Designing a nanobody against a DUF3969 domain-containing protein

The target is a DUF3969 domain-containing protein from Bacillaceae: MDQLLLNATSKEELEKILLLNVVGLIEGINENSITIEEAEKVLFSPYIMKLVDSMGISKEVLEVIHLGTELEDVESLIPEKLPESLIEIKEKSINLLEKRKEHKFQDKVIKKY

The starting nanobody is: QWQLVESGGGLVQAGGSLRLSCTASGFALSDYSTGWYRQTAGNEREWVAFIMSAGTIYYADSVKGRFTISRDNAKNTVYLQMNSLKPEDTAVYYCAASSSLRGFSSWGQGTPVTVSS

Folding the sequences together gives this model.
Amino acid sequence: MDQLLLNATSKEELEKILLLNVVGLIEGINENSITIEEAEKVLFSPYIMKLVDSMGISKEVLEVIHLGTELEDVESLIPEKLPESLIEIKEKSINLLEKRKEHKFQDKVIKKY
Amino acid sequence: QWQLVESGGGLVQAGGSLRLSCTASGFALSDYSTGWYRQTAGNEREWVAFIMSAGTIYYADSVKGRFTISRDNAKNTVYLQMNSLKPEDTAVYYCAASSSLRGFSSWGQGTPVTVSS
Repeated sequence: MDQLLLNATSKEELEKILLLNVVGLIEGINENSITIEEAEKVLFSPYIMKLVDSMGISKEVLEVIHLGTELEDVESLIPEKLPESLIEIKEKSINLLEKRKEHKFQDKVIKKY
Repeated sequence: QWQLVESGGGLVQAGGSLRLSCTASGFALSDYSTGWYRQTAGNEREWVAFIMSAGTIYYADSVKGRFTISRDNAKNTVYLQMNSLKPEDTAVYYCAASSSLRGFSSWGQGTPVTVSS
């Protein structure tokens, strides 16, 4: 089977791709369409944090991913705060996307690998 | 080798204050969600306050506005400042650190707090 690549041509494009994925994962968790464990495999892991940090991603975007990596702990330790945590991550992500509104994608993001 | 050590418990009159401390050895608290549970006789432990690895703070409704959690990363210590104490705050207070992604959790021995009327 062929693989798909999410391609970013700049740091700003990469950050927007990451933030869009955060929002999608948060909504998926909020609607019980995916689990927190699945979201960890997609984005919310120490592996991804190290990877994107090495690519020079802003501290603000890295922080949002870090908050995502803590969702499993919120669910297990203080589950009644999970909705509040999901809202916080989504709002921070939307605010960071708004700051990047003028950095348009130059071309198709999804490519054959 | 991994330890959490609580201190600062004791006897205090209602309306008074106490500050609990929890110091970790063997691991960095900043990498974990850290906080406090309490347990009264005959009941399950209930969470009180947590500070997450990224710095987000949560309080149980019963203590919100009266208790303050903070973390000093240089001292590897989390604190619980307990103000306006009530008799119903009487419990053994336990420090806990957890990370599901790292598969780690640890508990302190507990420090008793008694609030007299």

Nothing here is measured in a lab; every structure and every effect on binding is a computer prediction.

The first round makes Y58L in the binder's CDR2, where tyrosine rests against target I78, K81 and E84. Is this substitution likely to strengthen binding? No, it probably weakens it. Leucine keeps only target I78, and the binder's hydrogen bonds around target E70 rearrange. The smaller side chain seems a poor replacement for a broad ring.

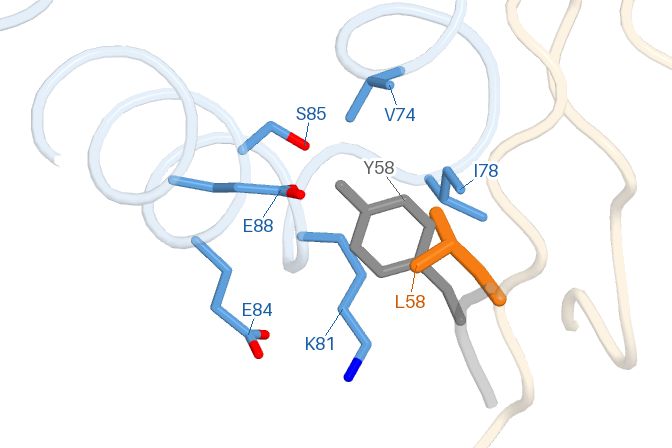
Y58L beside target I78, K81 and E84, with the old side chain gray, the new one orange and target residues blue. Throughout, dashed lines are the polar contacts of just the one model drawn; the text goes by what most predictions agree on, which may be fewer bonds.

Would Y58W, replacing the same tyrosine, be a help, a hindrance or neither? Neither, the prediction says. Tryptophan preserves the contacts with target I78, K81 and E84 and reaches S85 too. A larger ring apparently fits without adding much, so the starting design remains the baseline.

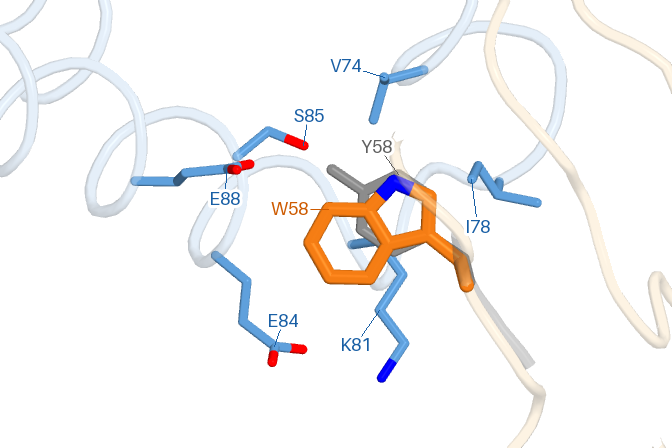
Y58W beside target I78, K81, E84 and S85.

Also in CDR2, S53 hydrogen-bonds to target H66 and E70. Is predicted binding diminished in the S53P variant? No, it is enhanced, and S53P enters the baseline. Proline trades those bonds for packing against target E70, while binder S33 gains a hydrogen bond to target D73. Proline may stiffen the loop in a useful shape.

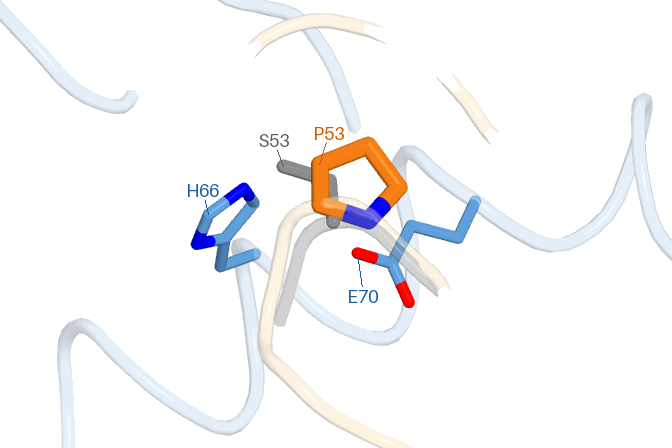
S53P with target H66 and E70.

In CDR1, S33 now bonds to target D73. In CDR3, S98 touches target L77, and L101 lies against target E40, P46 and T69. What is the expected outcome of S33R+S98Q+L101H? Probably much diminished binding. The nanobody can no longer be placed reliably on the target. Arginine might crowd the space serine occupied, but no single substitution can be blamed.

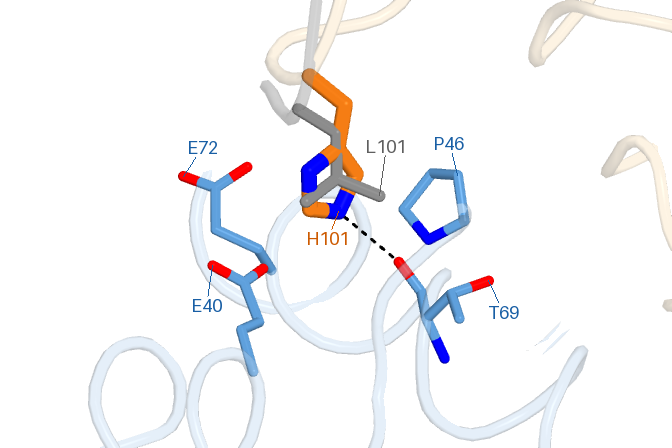
L101H near target E40, P46 and T69.

M52V shortens a CDR2 side chain that leans on target E70. Does it help, hurt or leave binding alone? It hurts predicted binding badly. Valine still touches target E70, so the contacts do not explain the loss. Methionine's length and flexibility may matter.

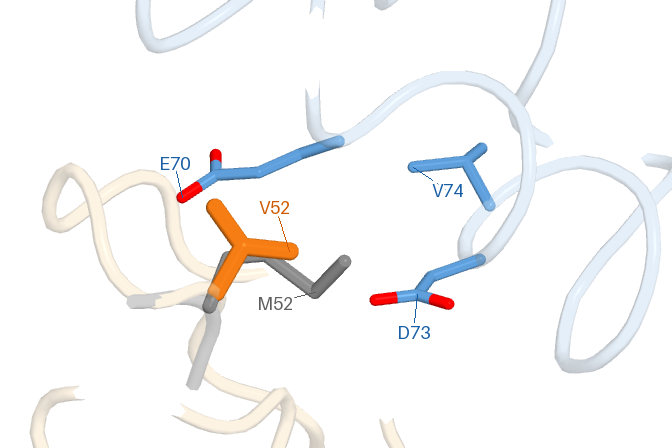
M52V with target E70, D73 and V74.

Binder A54 meets target H66 and E70, binder Y58 meets target I78, K81 and S85, and binder L101 meets target E40, P46 and T69. Is A54E+Y58T+L101Q likely to strengthen binding? No, it probably weakens it greatly, and no trustworthy bound arrangement emerges. Repulsion between the new glutamate and target E70 is plausible, as is lost packing at the other positions.

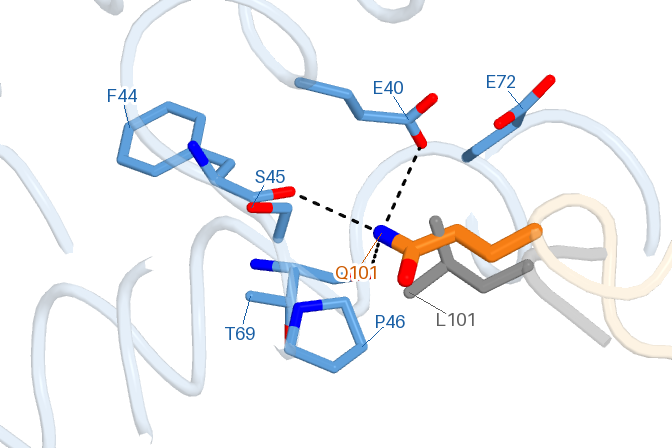
L101Q near target E40, P46 and T69.

In CDR3, S100 touches target E72 and hydrogen-bonds to target D73. What is your verdict on S100N: help, hindrance or neither? Neither, by prediction, and serine stays. Asparagine adds hydrogen bonds to target S76 and the backbone of target E72. Such bonds may only repay the cost of pulling polar groups away from water.

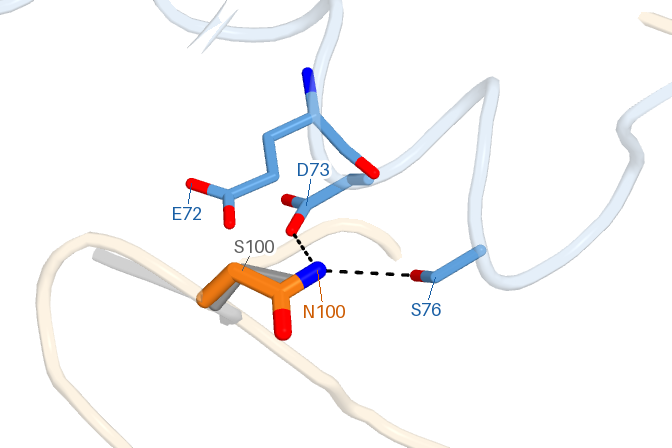
S100N with target E72, D73 and S76.

S33H+S100Y+L101H replaces the serines that bond to target D73, along with the leucine against target E40, P46 and T69. Is binding expected to diminish? Yes, sharply. The predicted complex is too uncertain to read contacts from. Rings may be too bulky where the serines approach target D73, though this round cannot separate the effects.

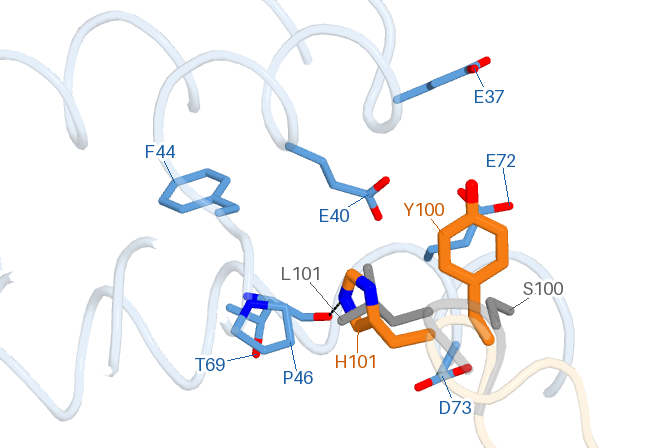
S100Y+L101H near target E40, P46, T69, E72 and D73.

Back in CDR2, A54 touches target H66 while its backbone bonds to target E70. What should we expect from A54G? Probably diminished binding. Glycine keeps the backbone bond but loses target H66, which suggests that a small side chain provides useful packing or restrains the loop.

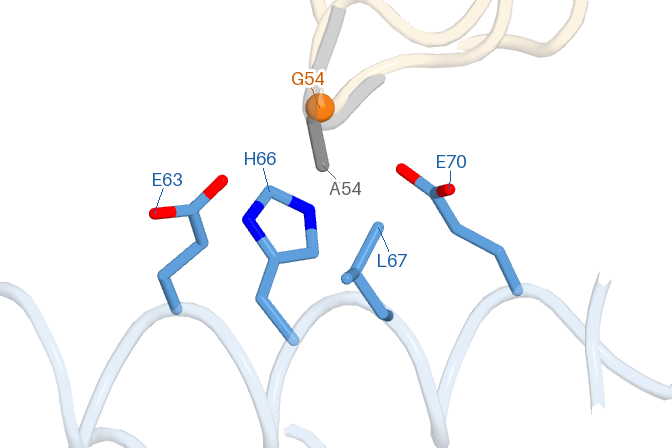
A54G beside target H66, L67 and E70.

A54S instead adds a hydroxyl to that alanine beside target H66 and E70. Would you rate it helpful, harmful or neutral? It is predicted to help, and it joins S53P in the baseline. Serine retains alanine's contacts and adds a side-chain hydrogen bond to target E70, while framework Y37 bonds to the backbone of target L77. A small hydrogen-bond donor likely suits the neighboring carboxylate.

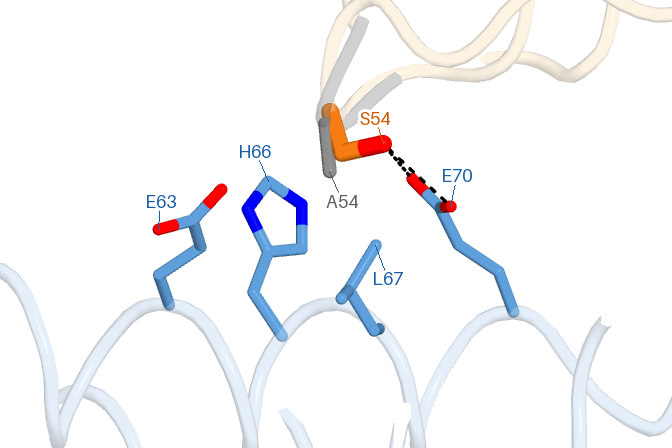
A54S beside target H66, L67 and E70.

In CDR2, F50 lies against target L77 and I78, and Y58 against target I78 and K81. Binder L101 still covers target E40, P46 and T69. Is F50Y+Y58L+L101F likely to strengthen binding? No, it probably weakens it. Those contacts persist and F101 adds target S45, but binder Y37 loses its hydrogen bond. The earlier Y58L result makes that substitution a suspect, without clearing the others.

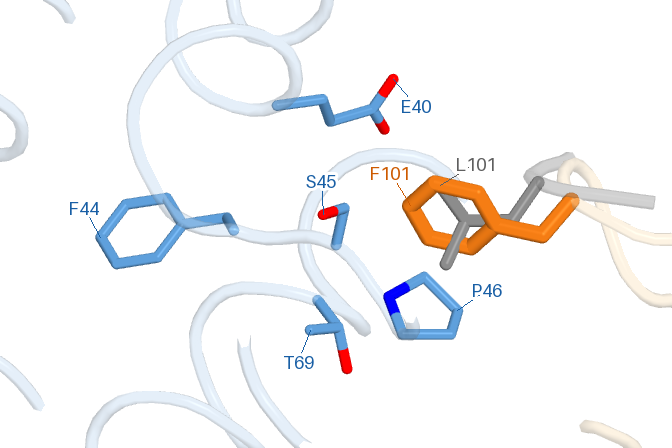
L101F near target E40, S45, P46 and T69.

Is Y58L alone a help, a hindrance or neither on this baseline, where tyrosine touches target I78 and K81? A severe hindrance, as modelled. Leucine touches both and target V74 as well, while binder Y37 again loses its bond. Touching more residues need not mean fitting better, and a flat ring may be what this surface needs.

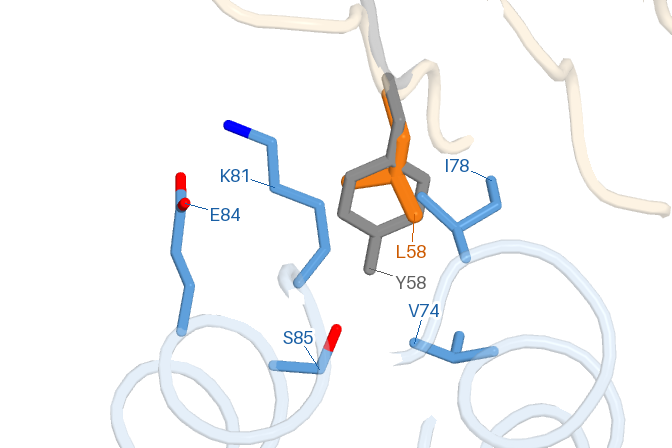
Y58L beside target V74, I78 and K81.

Y58F+S98Y+L101H changes the tyrosine on target I78 and K81, the serine on target L77, and the leucine on target E40, P46 and T69. Is predicted binding diminished? No, it is enhanced, and all three substitutions enter the baseline. F58 keeps a ring in place and adds target V74. Y98 lies along target D73, S76 and L77 and hydrogen-bonds to target E72 and S76. H101 retains leucine's contacts and bonds to the backbone of target T69, while binder S100 gains a bond to target E72. Any of these may contribute. L101H also appeared in two losing combinations, so a group's failure need not condemn each member.

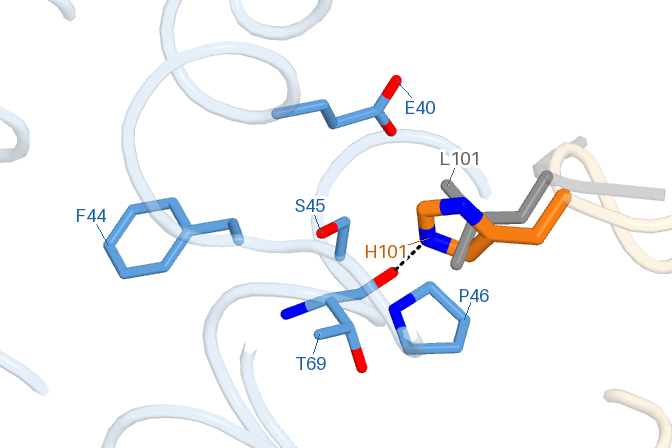
L101H near target E40, P46 and T69.

Y98F removes the hydroxyl from the tyrosine that bonds to target E72 and S76. What is the expected outcome? Probably unchanged binding, so Y98 stays. Phenylalanine keeps only target L77, and binder S100 loses its bond to target E72. Those polar contacts appear dispensable.

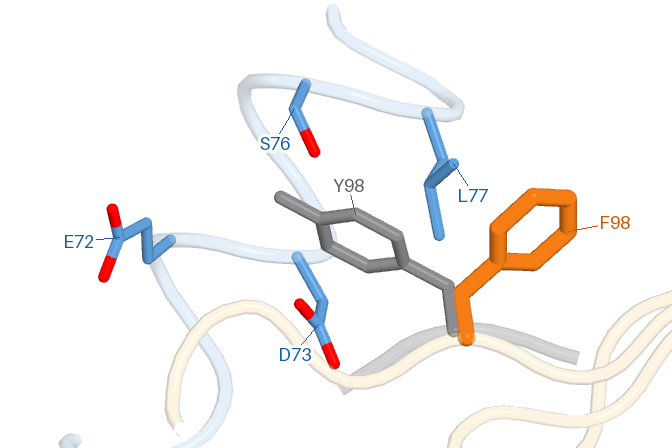
Y98F with target E72, D73, S76 and L77.

In CDR2, T56 only grazes target L67 and E70, while F58 sits against target V74, I78 and K81. Binder Y98 spans target E72, D73, S76 and L77. How would you rate T56S+F58T+Y98K? It hurts predicted binding greatly. K98 forms salt bridges with target E72 and D73, but T58 loses target V74 and binder S100 loses its side-chain hydrogen bonds. Charge pairing apparently cannot make up for these losses and the removal of both rings.

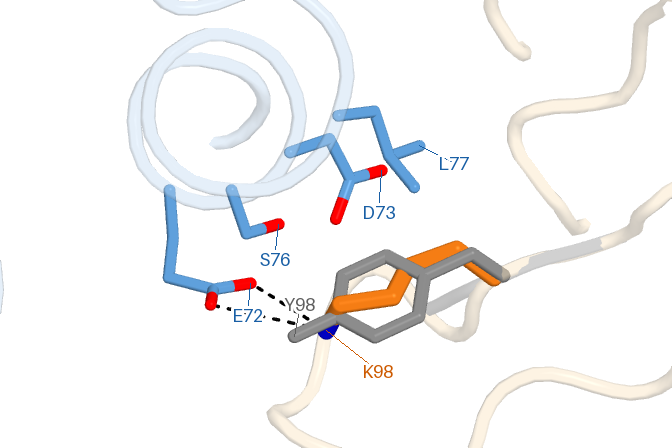
Y98K with target E72, D73, S76 and L77.

P53S restores the original serine where proline rests on target E70. Is it likely to strengthen binding? No, it is probably neutral, and proline stays. Serine again hydrogen-bonds to target H66 and, through its backbone, to target E70. Proline's earlier advantage seems to depend on context, perhaps because binder S54 now helps secure the loop.

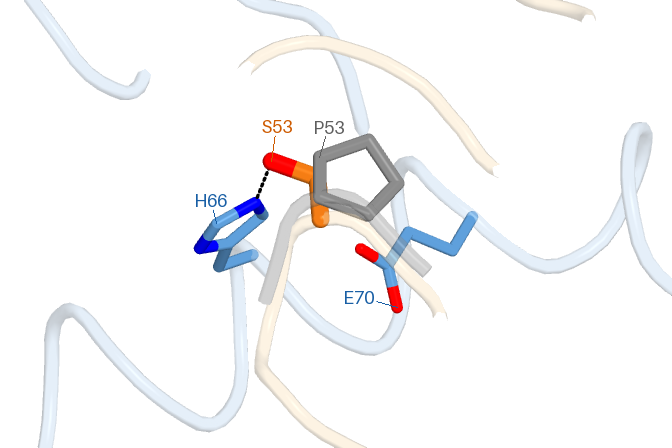
P53S with target H66 and E70.

The best design carries S53P+A54S+Y58F+S98Y+L101H, has a confidently modelled interface and is predicted to bind far better than the start: QWQLVESGGGLVQAGGSLRLSCTASGFALSDYSTGWYRQTAGNEREWVAFIMPSGTIFYADSVKGRFTISRDNAKNTVYLQMNSLKPEDTAVYYCAAYSSHRGFSSWGQGTPVTVSS

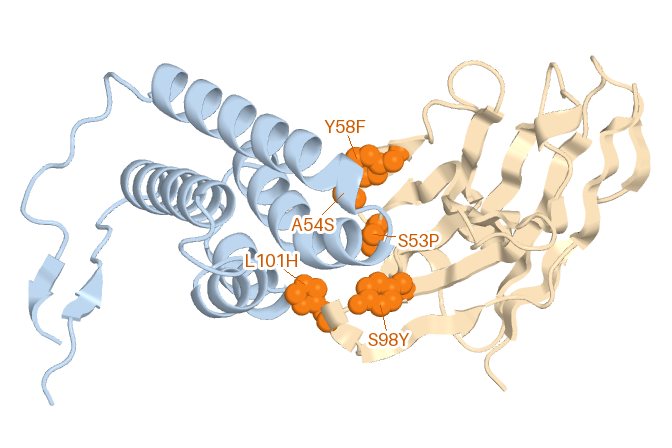
The whole final complex, with the target pale blue, the binder pale orange and side chains that differ from the start as orange spheres.

Against this largely helical site, the predictions favor aromatic packing beside small polar side chains. Binder position 58 prefers a ring against target I78 and K81, with binder W47 and F50 covering the same stretch of the target. Near target E70, the favored binder residues are methionine at 52, serine at 54 and proline at 53, although serine does about as well at 53 in the final design.

Binder S33 and S100 supply hydrogen bonds to target D73, with asparagine tolerated at 100. Tyrosine or phenylalanine at 98 covers target L77, and histidine at 101 fits by target T69, though neither position's gain is isolated. The predictions argue against leucine at 58, valine at 52 and glycine at 54. On the weaker evidence of combined substitutions, they also discourage bulky residues at 33, tyrosine at 100, glutamate at 54, threonine at 58 and lysine at 98.